User: The target is a DUF7344 domain-containing protein from Haladaptatus.

Target sequence: MARDTEDTLYDILLDPSLDDDVYRALASRRRRYAVYALMEWDRVSMDELADVLTGWLYASEYRMATPDDRNRLITELRHEHVHMLRKAGLAGYDSSGDGLVLPELAYPVARLLRWARRNEYPN

Starting nanobody, numbered sequentially: QVQLQESGGGLVQAGGSLRLSCAASGRTKRLLLMGWFRQAPGKEREFVATIDRILDIIYYTDSVKGRFTISRDNAKNTVYLQMNSLKPDDTAVYYCAAAHSAAGGVYLPSGYAYWGQGTQVTVSS

This is the structural model for those sequences.
Amino acid sequence: MARDTEDTLYDILLDPSLDDDVYRALASRRRRYAVYALMEWDRVSMDELADVLTGWLYASEYRMATPDDRNRLITELRHEHVHMLRKAGLAGYDSSGDGLVLPELAYPVARLLRWARRNEYPN
Amino acid sequence: QVQLQESGGGLVQAGGSLRLSCAASGRTKRLLLMGWFRQAPGKEREFVATIDRILDIIYYTDSVKGRFTISRDNAKNTVYLQMNSLKPDDTAVYYCAAAHSAAGGVYLPSGYAYWGQGTQVTVSS
């Protein structure tokens, strides 16, 4: 009956070691999904990330994502989302500079991300 | 290369239930989607359900919502289709399908690169 072992959003968000850059980065569904892909696979190319994200963003449309849909998403990733993820410590570039890797995450950040991933589409 | 193996098909009375399983083997780490399509005699292969690996986001065709449930094993290489309240119209060969990407459309057969041999489901009236 006690709730002392259950993580709640309130307990997670009040962790004093979380900084504003993390919250700003995670305010976007696209950035959260990018981080979840990194958590699953550790490393993703920009093309792989675009493929994952186009599926989630266009799933309700009975069609393939167009080249324009995909190119628009890649442009957003390169010019906005990757910068914000890197500033927050949620992504780094791989050795080629074209892909992303999951950096070592501080414990409160990892805790927040696990909770967010579990609750993103609870059904 | 990915190989998909279905099991669990059979003959069942209308109103009954069946559970299909699909195990993936081979280079499965980068599979994003695993799901089910079906093909009745004389008809085109149609989407039934799929689940993604990263968030367990689930997609169903409208005619099975509320009756079918797709799920994935925590080991992430097996998907299940629990089919309840079966109707004769559900009679079809059920195919497991998998894809590395959702960019080809989650509802479209052409978006899936890997296919099982199929398992027959027959629902008698």
């Amino acid at each position: 009956m006690a709730r002392d072992t259950e993580d709640t959003l309130y307990d997670i968000l009040l962790d004093p070691s979380l900084d504003d850059d993390v919250y700003r980065a995670l305010a976007s569904r696209r950035r959260r999904y990018a981080v979840y892909a990194l958590m699953e696979w550790d490393r993703v190319s920009m093309d792989e990330l675009a493929d994952v994200l186009t599926g989630w963003l266009y799933a309700s449309e009975y069609r393939m994502a167009t080249p324009d849909d995909r190119n628009r998403l890649i442009t957003e990733l390169r010019h906005e989302h990757v910068h914000m993820l890197r500033k927050a410590g949620l992504a780094g570039y791989d050795s080629s500079g074209d892909g992303l890797v999951l950096p070592e995450l501080a414990y409160p950040v990892a805790r927040l991300l696990r909770w967010a991933r579990r609750n993103e589409y609870p059904n | 290369q990915v190989q998909l193996q279905e099991s669990g098909g059979g003959l069942v009375q209308a109103g009954g239930s069946l559970r299909l399983s699909c195990a993936a083997s081979g280079r499965t780490k980068r599979l994003l989607l695993m799901g089910w399509f079906r093909q009745a005699p004389g008809k085109e292969r149609e989407f039934v359900a799929t689940i993604d690996r990263i968030l367990d986001i689930i997609y169903y065709t409208d005619s099975v919502k509320g009756r079918f449930t797709i799920s994935r094993d925590n080991a992430k290489n097996t998907v299940y289709l629990q089919m309840n309240s079966l109707k004769p119209d559900d009679t079809a060969v059920y195919y497991c399908a998998a894809a590395h990407s959702a960019a080809g459309g989650v509802y479209l057969p052409s978006g899936y690169a890997y296919w099982g041999q199929g398992t027959q489901v027959t629902v008698s009236s």

Reply: All structures and effects described here are computed predictions, and none has been confirmed by experiment.

User: What does R53L/G104I do to the binder?

Reply: Arg53 in CDR2 forms a salt bridge with target Glu40 and lies against Trp41, while Gly104 in CDR3 grazes target Met64. The variant is predicted to bind more weakly. Ile104 packs against Met64, but Leu53 hardly reaches Glu40. Losing the charge pair may outweigh the added packing, though the changes are not separated.

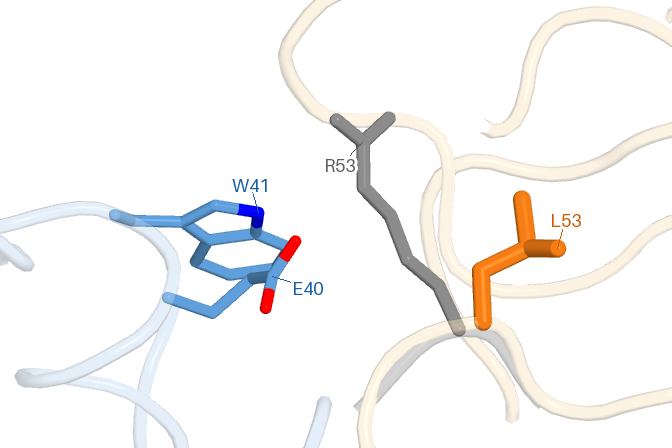
R53L with target Glu40 and Trp41, showing the old side chain in gray, the new in orange and target residues in blue. Here and below, any dashes link polar atoms that lie close in one sampled model; a bond that most other predictions lack is treated as absent in the text.

User: And R53L/L55Q?

Reply: Alongside Arg53, this replaces CDR2's Leu55, which rests against target Tyr33, Tyr36, Trp56 and Glu120. Predicted affinity is far lower, and no reliable pose emerges. Putting a polar amide among aromatic rings may compound the loss of the salt bridge.

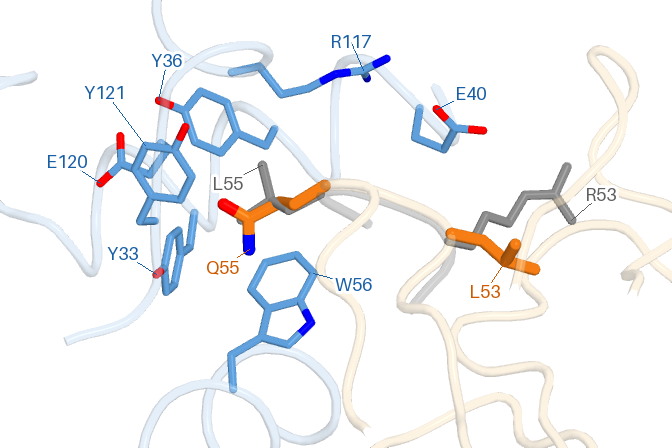
R53L/L55Q with target Tyr33, Tyr36, Glu40 and Trp56.

User: What about R30Y/I54F?

Reply: Arg30 in CDR1 lies on target Trp41, hydrogen-bonds to the Arg43 backbone and pairs with Glu48. Ile54 in CDR2 nestles among target Tyr36, Ala37, Glu40, Trp41, Val52 and Trp56. The pair is predicted to weaken binding greatly, leaving the pose uncertain. Lost charge or crowding by the new rings could be responsible.

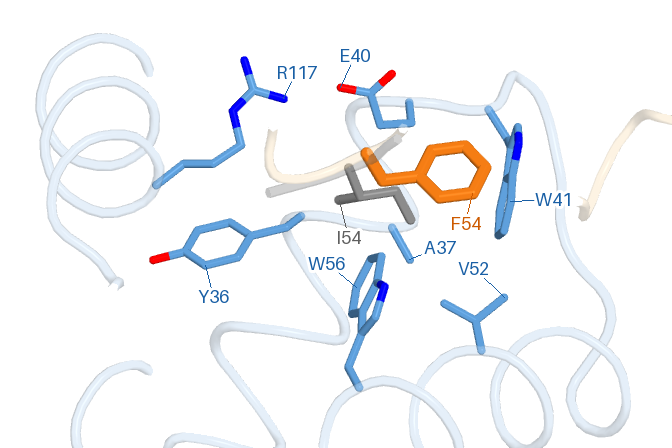
I54F with target Tyr36, Trp41, Val52 and Trp56.

User: How does L108F fare?

Reply: Leu108 in CDR3 only brushes target Met64. Predicted affinity increases, and this becomes the baseline. Phe108 packs against target Tyr62, Arg63 and Met64, so the broader ring probably covers loop surface that leucine leaves exposed.

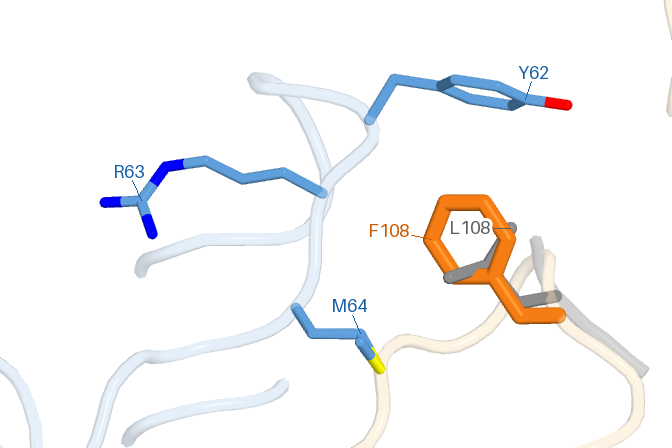
L108F with target Tyr62, Arg63 and Met64.

User: What happens with D52S?

Reply: In this baseline, CDR2's Asp52 has no consistent target contact. The variant is predicted to bind more weakly. Ser52 skims target Trp56, and binder Ile57 shifts from target Tyr121 to Pro122. Direct contacts explain little here, though aspartate may help shape CDR2.

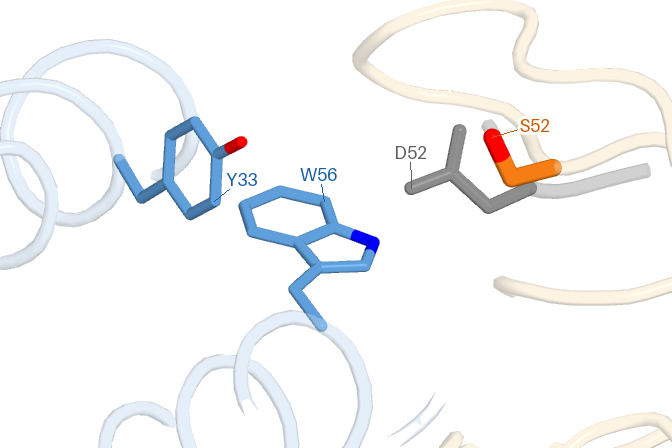
D52S with target Tyr33 and Trp56.

User: And Y59W?

Reply: Tyr59 in CDR2 sits against target Ala59. Predicted affinity is about the same, so tyrosine stays. Trp59 meets the same alanine, as does binder Val106, and the larger ring apparently finds little more to cover.

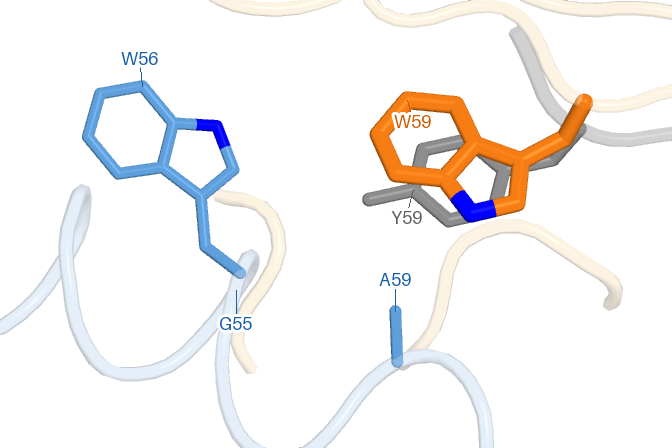
Y59W with target Gly55, Trp56 and Ala59.

User: What does R30G/Y107W do?

Reply: Arg30 holds target Trp41, Arg43 and Glu48. Tyr107 in CDR3 touches target Ala59 and Tyr62 and hydrogen-bonds to the Ala59 backbone. Predicted affinity decreases sharply. Gly30 keeps only a faint touch on Trp41, and Trp107 retains Tyr62 alone. The missing arginine contacts are a plausible cause, but this round cannot apportion the loss.

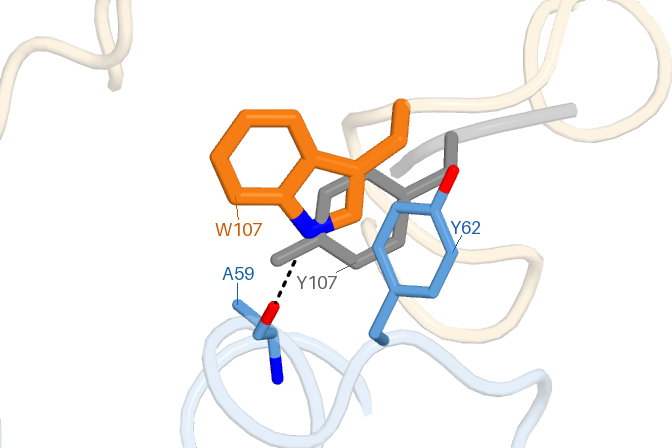
Y107W with target Ala59 and Tyr62.

User: How about G105P?

Reply: Gly105 in CDR3 lightly touches target Arg63 and Met64. The change is predicted to weaken binding. Pro105 packs against both, but binder Phe108 loses target Tyr62, and binder Ile54 loses its backbone hydrogen bond to target Arg117. Proline's rigid backbone may displace the loop.

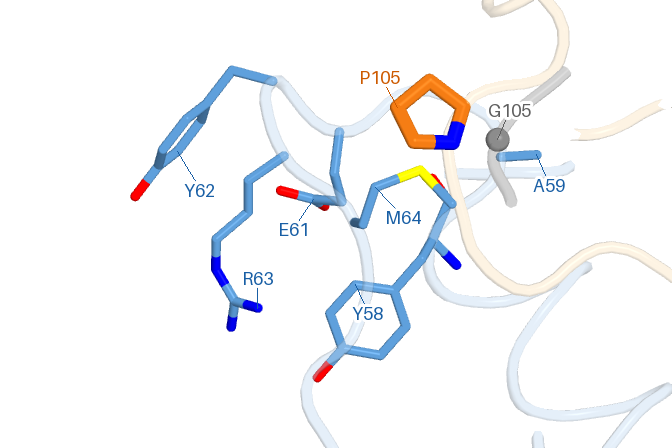
G105P with target Tyr62, Arg63 and Met64, the old binder laid onto the new pose.

User: And L55P?

Reply: Leu55 now contacts target Tyr33, Tyr36, Arg117, Glu120 and Tyr121. Predicted affinity is lower. Pro55 no longer reaches Arg117 or Tyr121, and the backbone hydrogen bonds from binder Lys29 to target Trp41 and binder Ile54 to Arg117 disappear. Proline is probably too short and constrained for this patch.

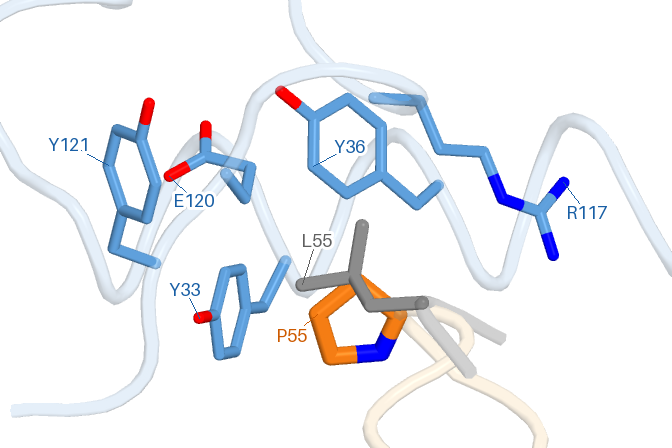
L55P with target Tyr33, Tyr36, Arg117, Glu120 and Tyr121.

User: What comes of R30Y/F108L?

Reply: Arg30 engages target Trp41, Arg43 and Glu48, while Phe108 covers target Tyr62, Arg63 and Met64. This variant is predicted to bind far more weakly, with no dependable pose. It is simply the starting design plus R30Y, which suggests that tyrosine there is enough to unsettle the interface, perhaps because it cannot form the salt bridge.

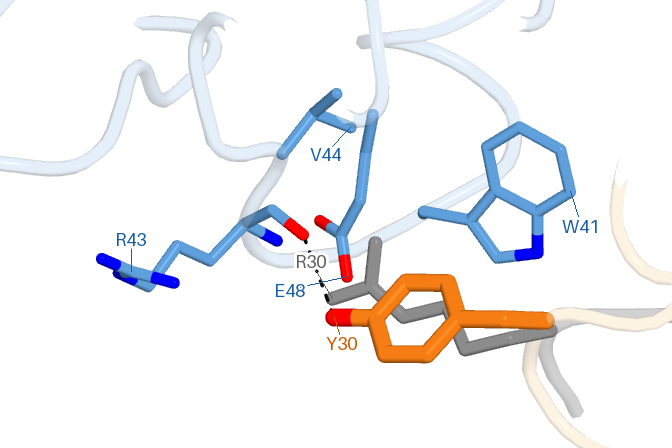
R30Y with target Trp41, Arg43, Val44 and Glu48.

User: What about Y107W alone?

Reply: Tyr107 contacts target Tyr62 and Ala59, including the latter's backbone. Predicted affinity is essentially unchanged, and the baseline stands. Trp107 keeps the hydrogen bond and the Tyr62 packing. That tolerance points to R30G as the main problem in the earlier pairing.

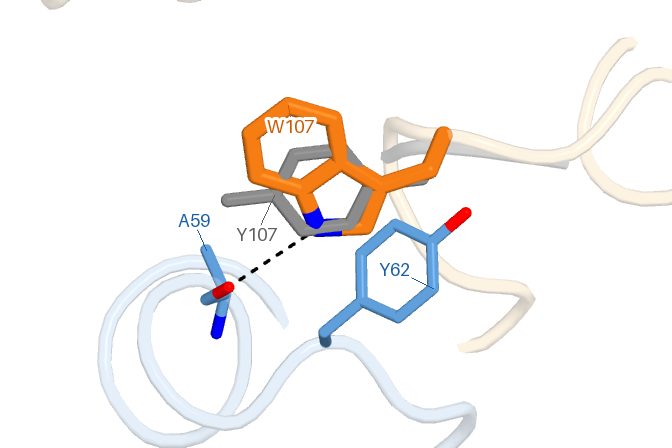
Y107W with target Ala59 and Tyr62.

User: How does I54L do?

Reply: Ile54 fits against target Tyr36, Ala37, Trp41 and Val52, and its backbone bonds to Arg117. The change is predicted to weaken binding severely. Leu54 gains Glu40 but loses Tyr36 and Val52. The two side chains are the same size, so the pocket seems to depend on isoleucine's branching close to the backbone.

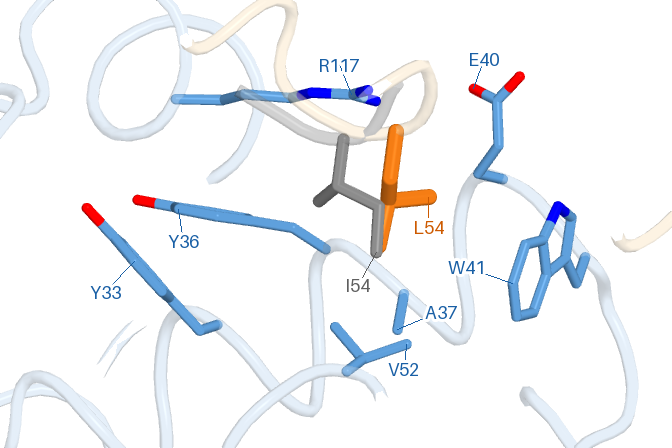
I54L with target Tyr36, Ala37, Glu40, Trp41 and Val52.

User: And R30V/Y107R?

Reply: Arg30 links to target Trp41, Arg43 and Glu48, and Tyr107 to target Ala59 and Tyr62. Predicted affinity falls steeply, and the binder has no convincing placement. Valine lacks arginine's reach and charge, in keeping with the other losses at position 30, although Arg107 may contribute.

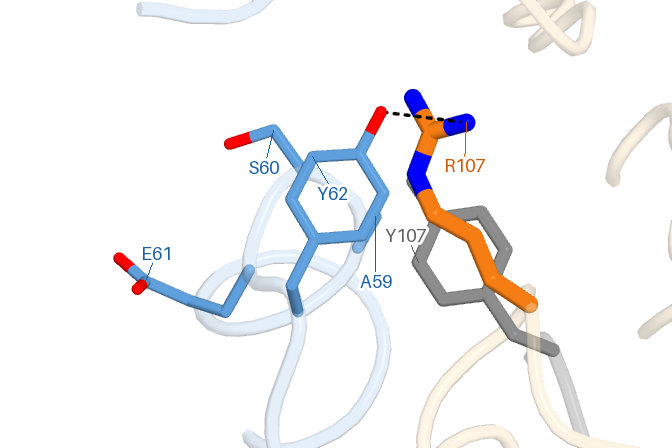
Y107R with target Ala59, Ser60, Glu61 and Tyr62.

User: What does R53V/S101E do?

Reply: Arg53 pairs with target Glu40 and leans on Trp41, while Ser101 in CDR3 hydrogen-bonds to target Asp51. The variant is predicted to bind much more weakly, without a trustworthy pose. Valine cannot make the salt bridge and glutamate may repel Asp51, so either could matter.

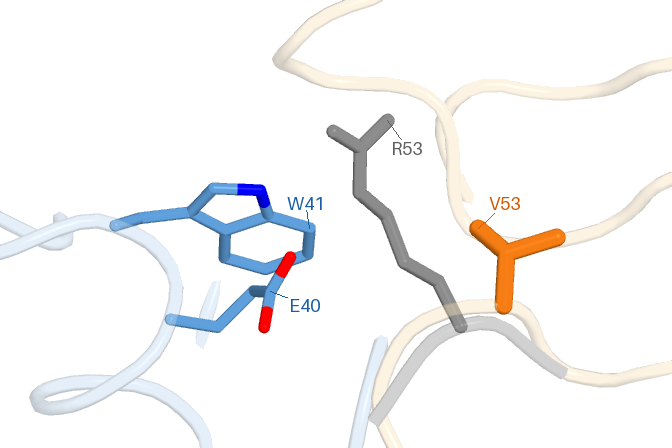
R53V with target Glu40 and Trp41, the variant laid onto the earlier design's pose.

User: How about A102S?

Reply: Ala102 in CDR3 rests on target Gly55 and shares a backbone hydrogen bond with Asp51. The change is predicted to strengthen binding and joins the baseline. Ser102 stays against Gly55 and hydrogen-bonds to its backbone. Binder Leu32 gains target Trp56 and binder Ser101 gains target Val52, though CDR2 loses some contacts. A small hydroxyl probably suits the helix backbone that glycine leaves accessible.

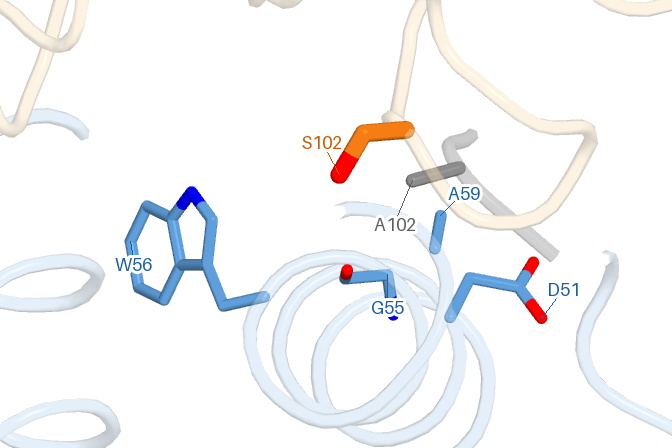
A102S with target Asp51, Gly55, Trp56 and Ala59.

User: And H100R/Y107N?

Reply: His100 in CDR3 just grazes target Trp41 and Val52, and Tyr107 now touches only target Tyr62. Predicted affinity is higher, so both changes carry forward. Arg100 forms a salt bridge with target Glu48. Asn107 still meets Tyr62, joined by binder Tyr59 and Val106. The added charge pair is an attractive explanation, but neither change appears alone.

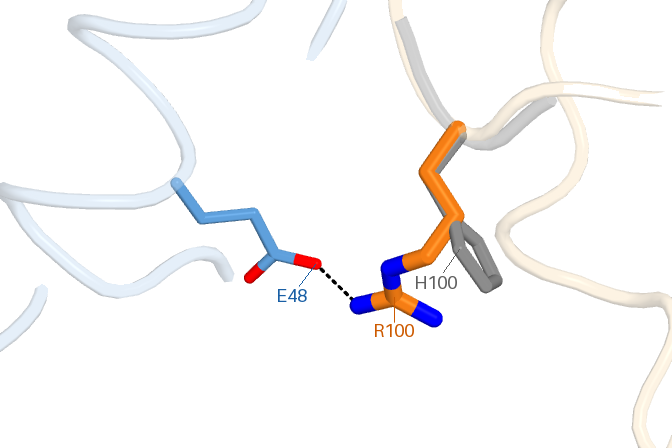
H100R with target Glu48.

User: What happens with I57W/S102Y?

Reply: Ile57 in CDR2 lies against target Tyr121, and Ser102 hydrogen-bonds to the backbone of target Gly55 and Trp56. Predicted affinity decreases, so the baseline holds. Trp57 spreads over target Tyr33, Trp56 and Glu120 through Pro122, and Tyr102 over target Val52, Gly55, Trp56 and Ala59. However, serine's hydrogen bonds vanish, along with the salt bridges of binder Arg53 and Arg100. The added bulk may push those charge pairs apart.

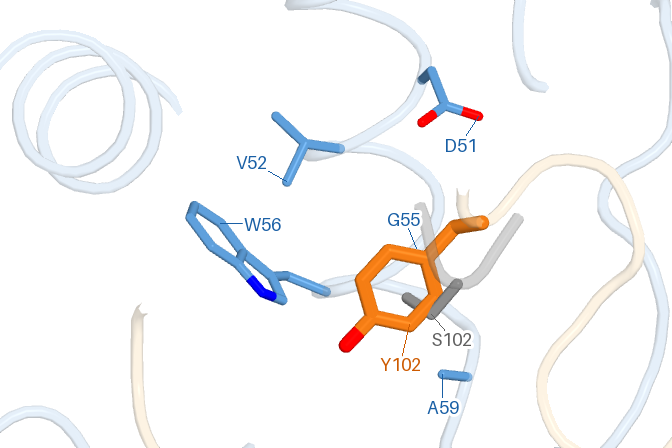
S102Y with target Asp51, Val52, Gly55, Trp56 and Ala59.

User: Which design is best overall?

Reply: The one carrying H100R/A102S/Y107N/L108F, all in CDR3. It is predicted to bind far more tightly than the start, with a confidently modelled interface.

Final sequence: QVQLQESGGGLVQAGGSLRLSCAASGRTKRLLLMGWFRQAPGKEREFVATIDRILDIIYYTDSVKGRFTISRDNAKNTVYLQMNSLKPDDTAVYYCAAARSSAGGVNFPSGYAYWGQGTQVTVSS

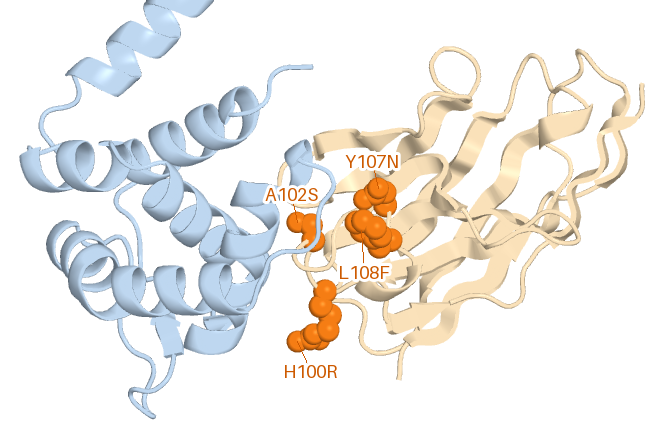
The final complex, with the target pale blue, the binder pale orange and side chains that differ from the start as orange spheres.

User: What does this target want from a binder?

Reply: The predictions favor long, positive side chains facing its acidic residues: binder Arg30 and Arg100 at target Glu48, and binder Arg53 at target Glu40. Every variant replacing Arg30 or Arg53 has lower predicted affinity, though each also carries another change.

Around target Tyr36, Trp41 and Trp56, they favor closely fitted hydrophobic residues, namely binder Ile54 and Leu55, with Asp52 kept nearby. Small polar residues at binder positions 101 and 102 suit the target helix from Asp51 to Trp56, and an aromatic ring at binder position 108 suits the target loop around Arg63 and Met64. Binder positions 59 and 107 appear more tolerant.

The predictions argue against proline at binder positions 55 and 105, against even leucine at 54, and against bulky residues that add packing at the expense of salt bridges.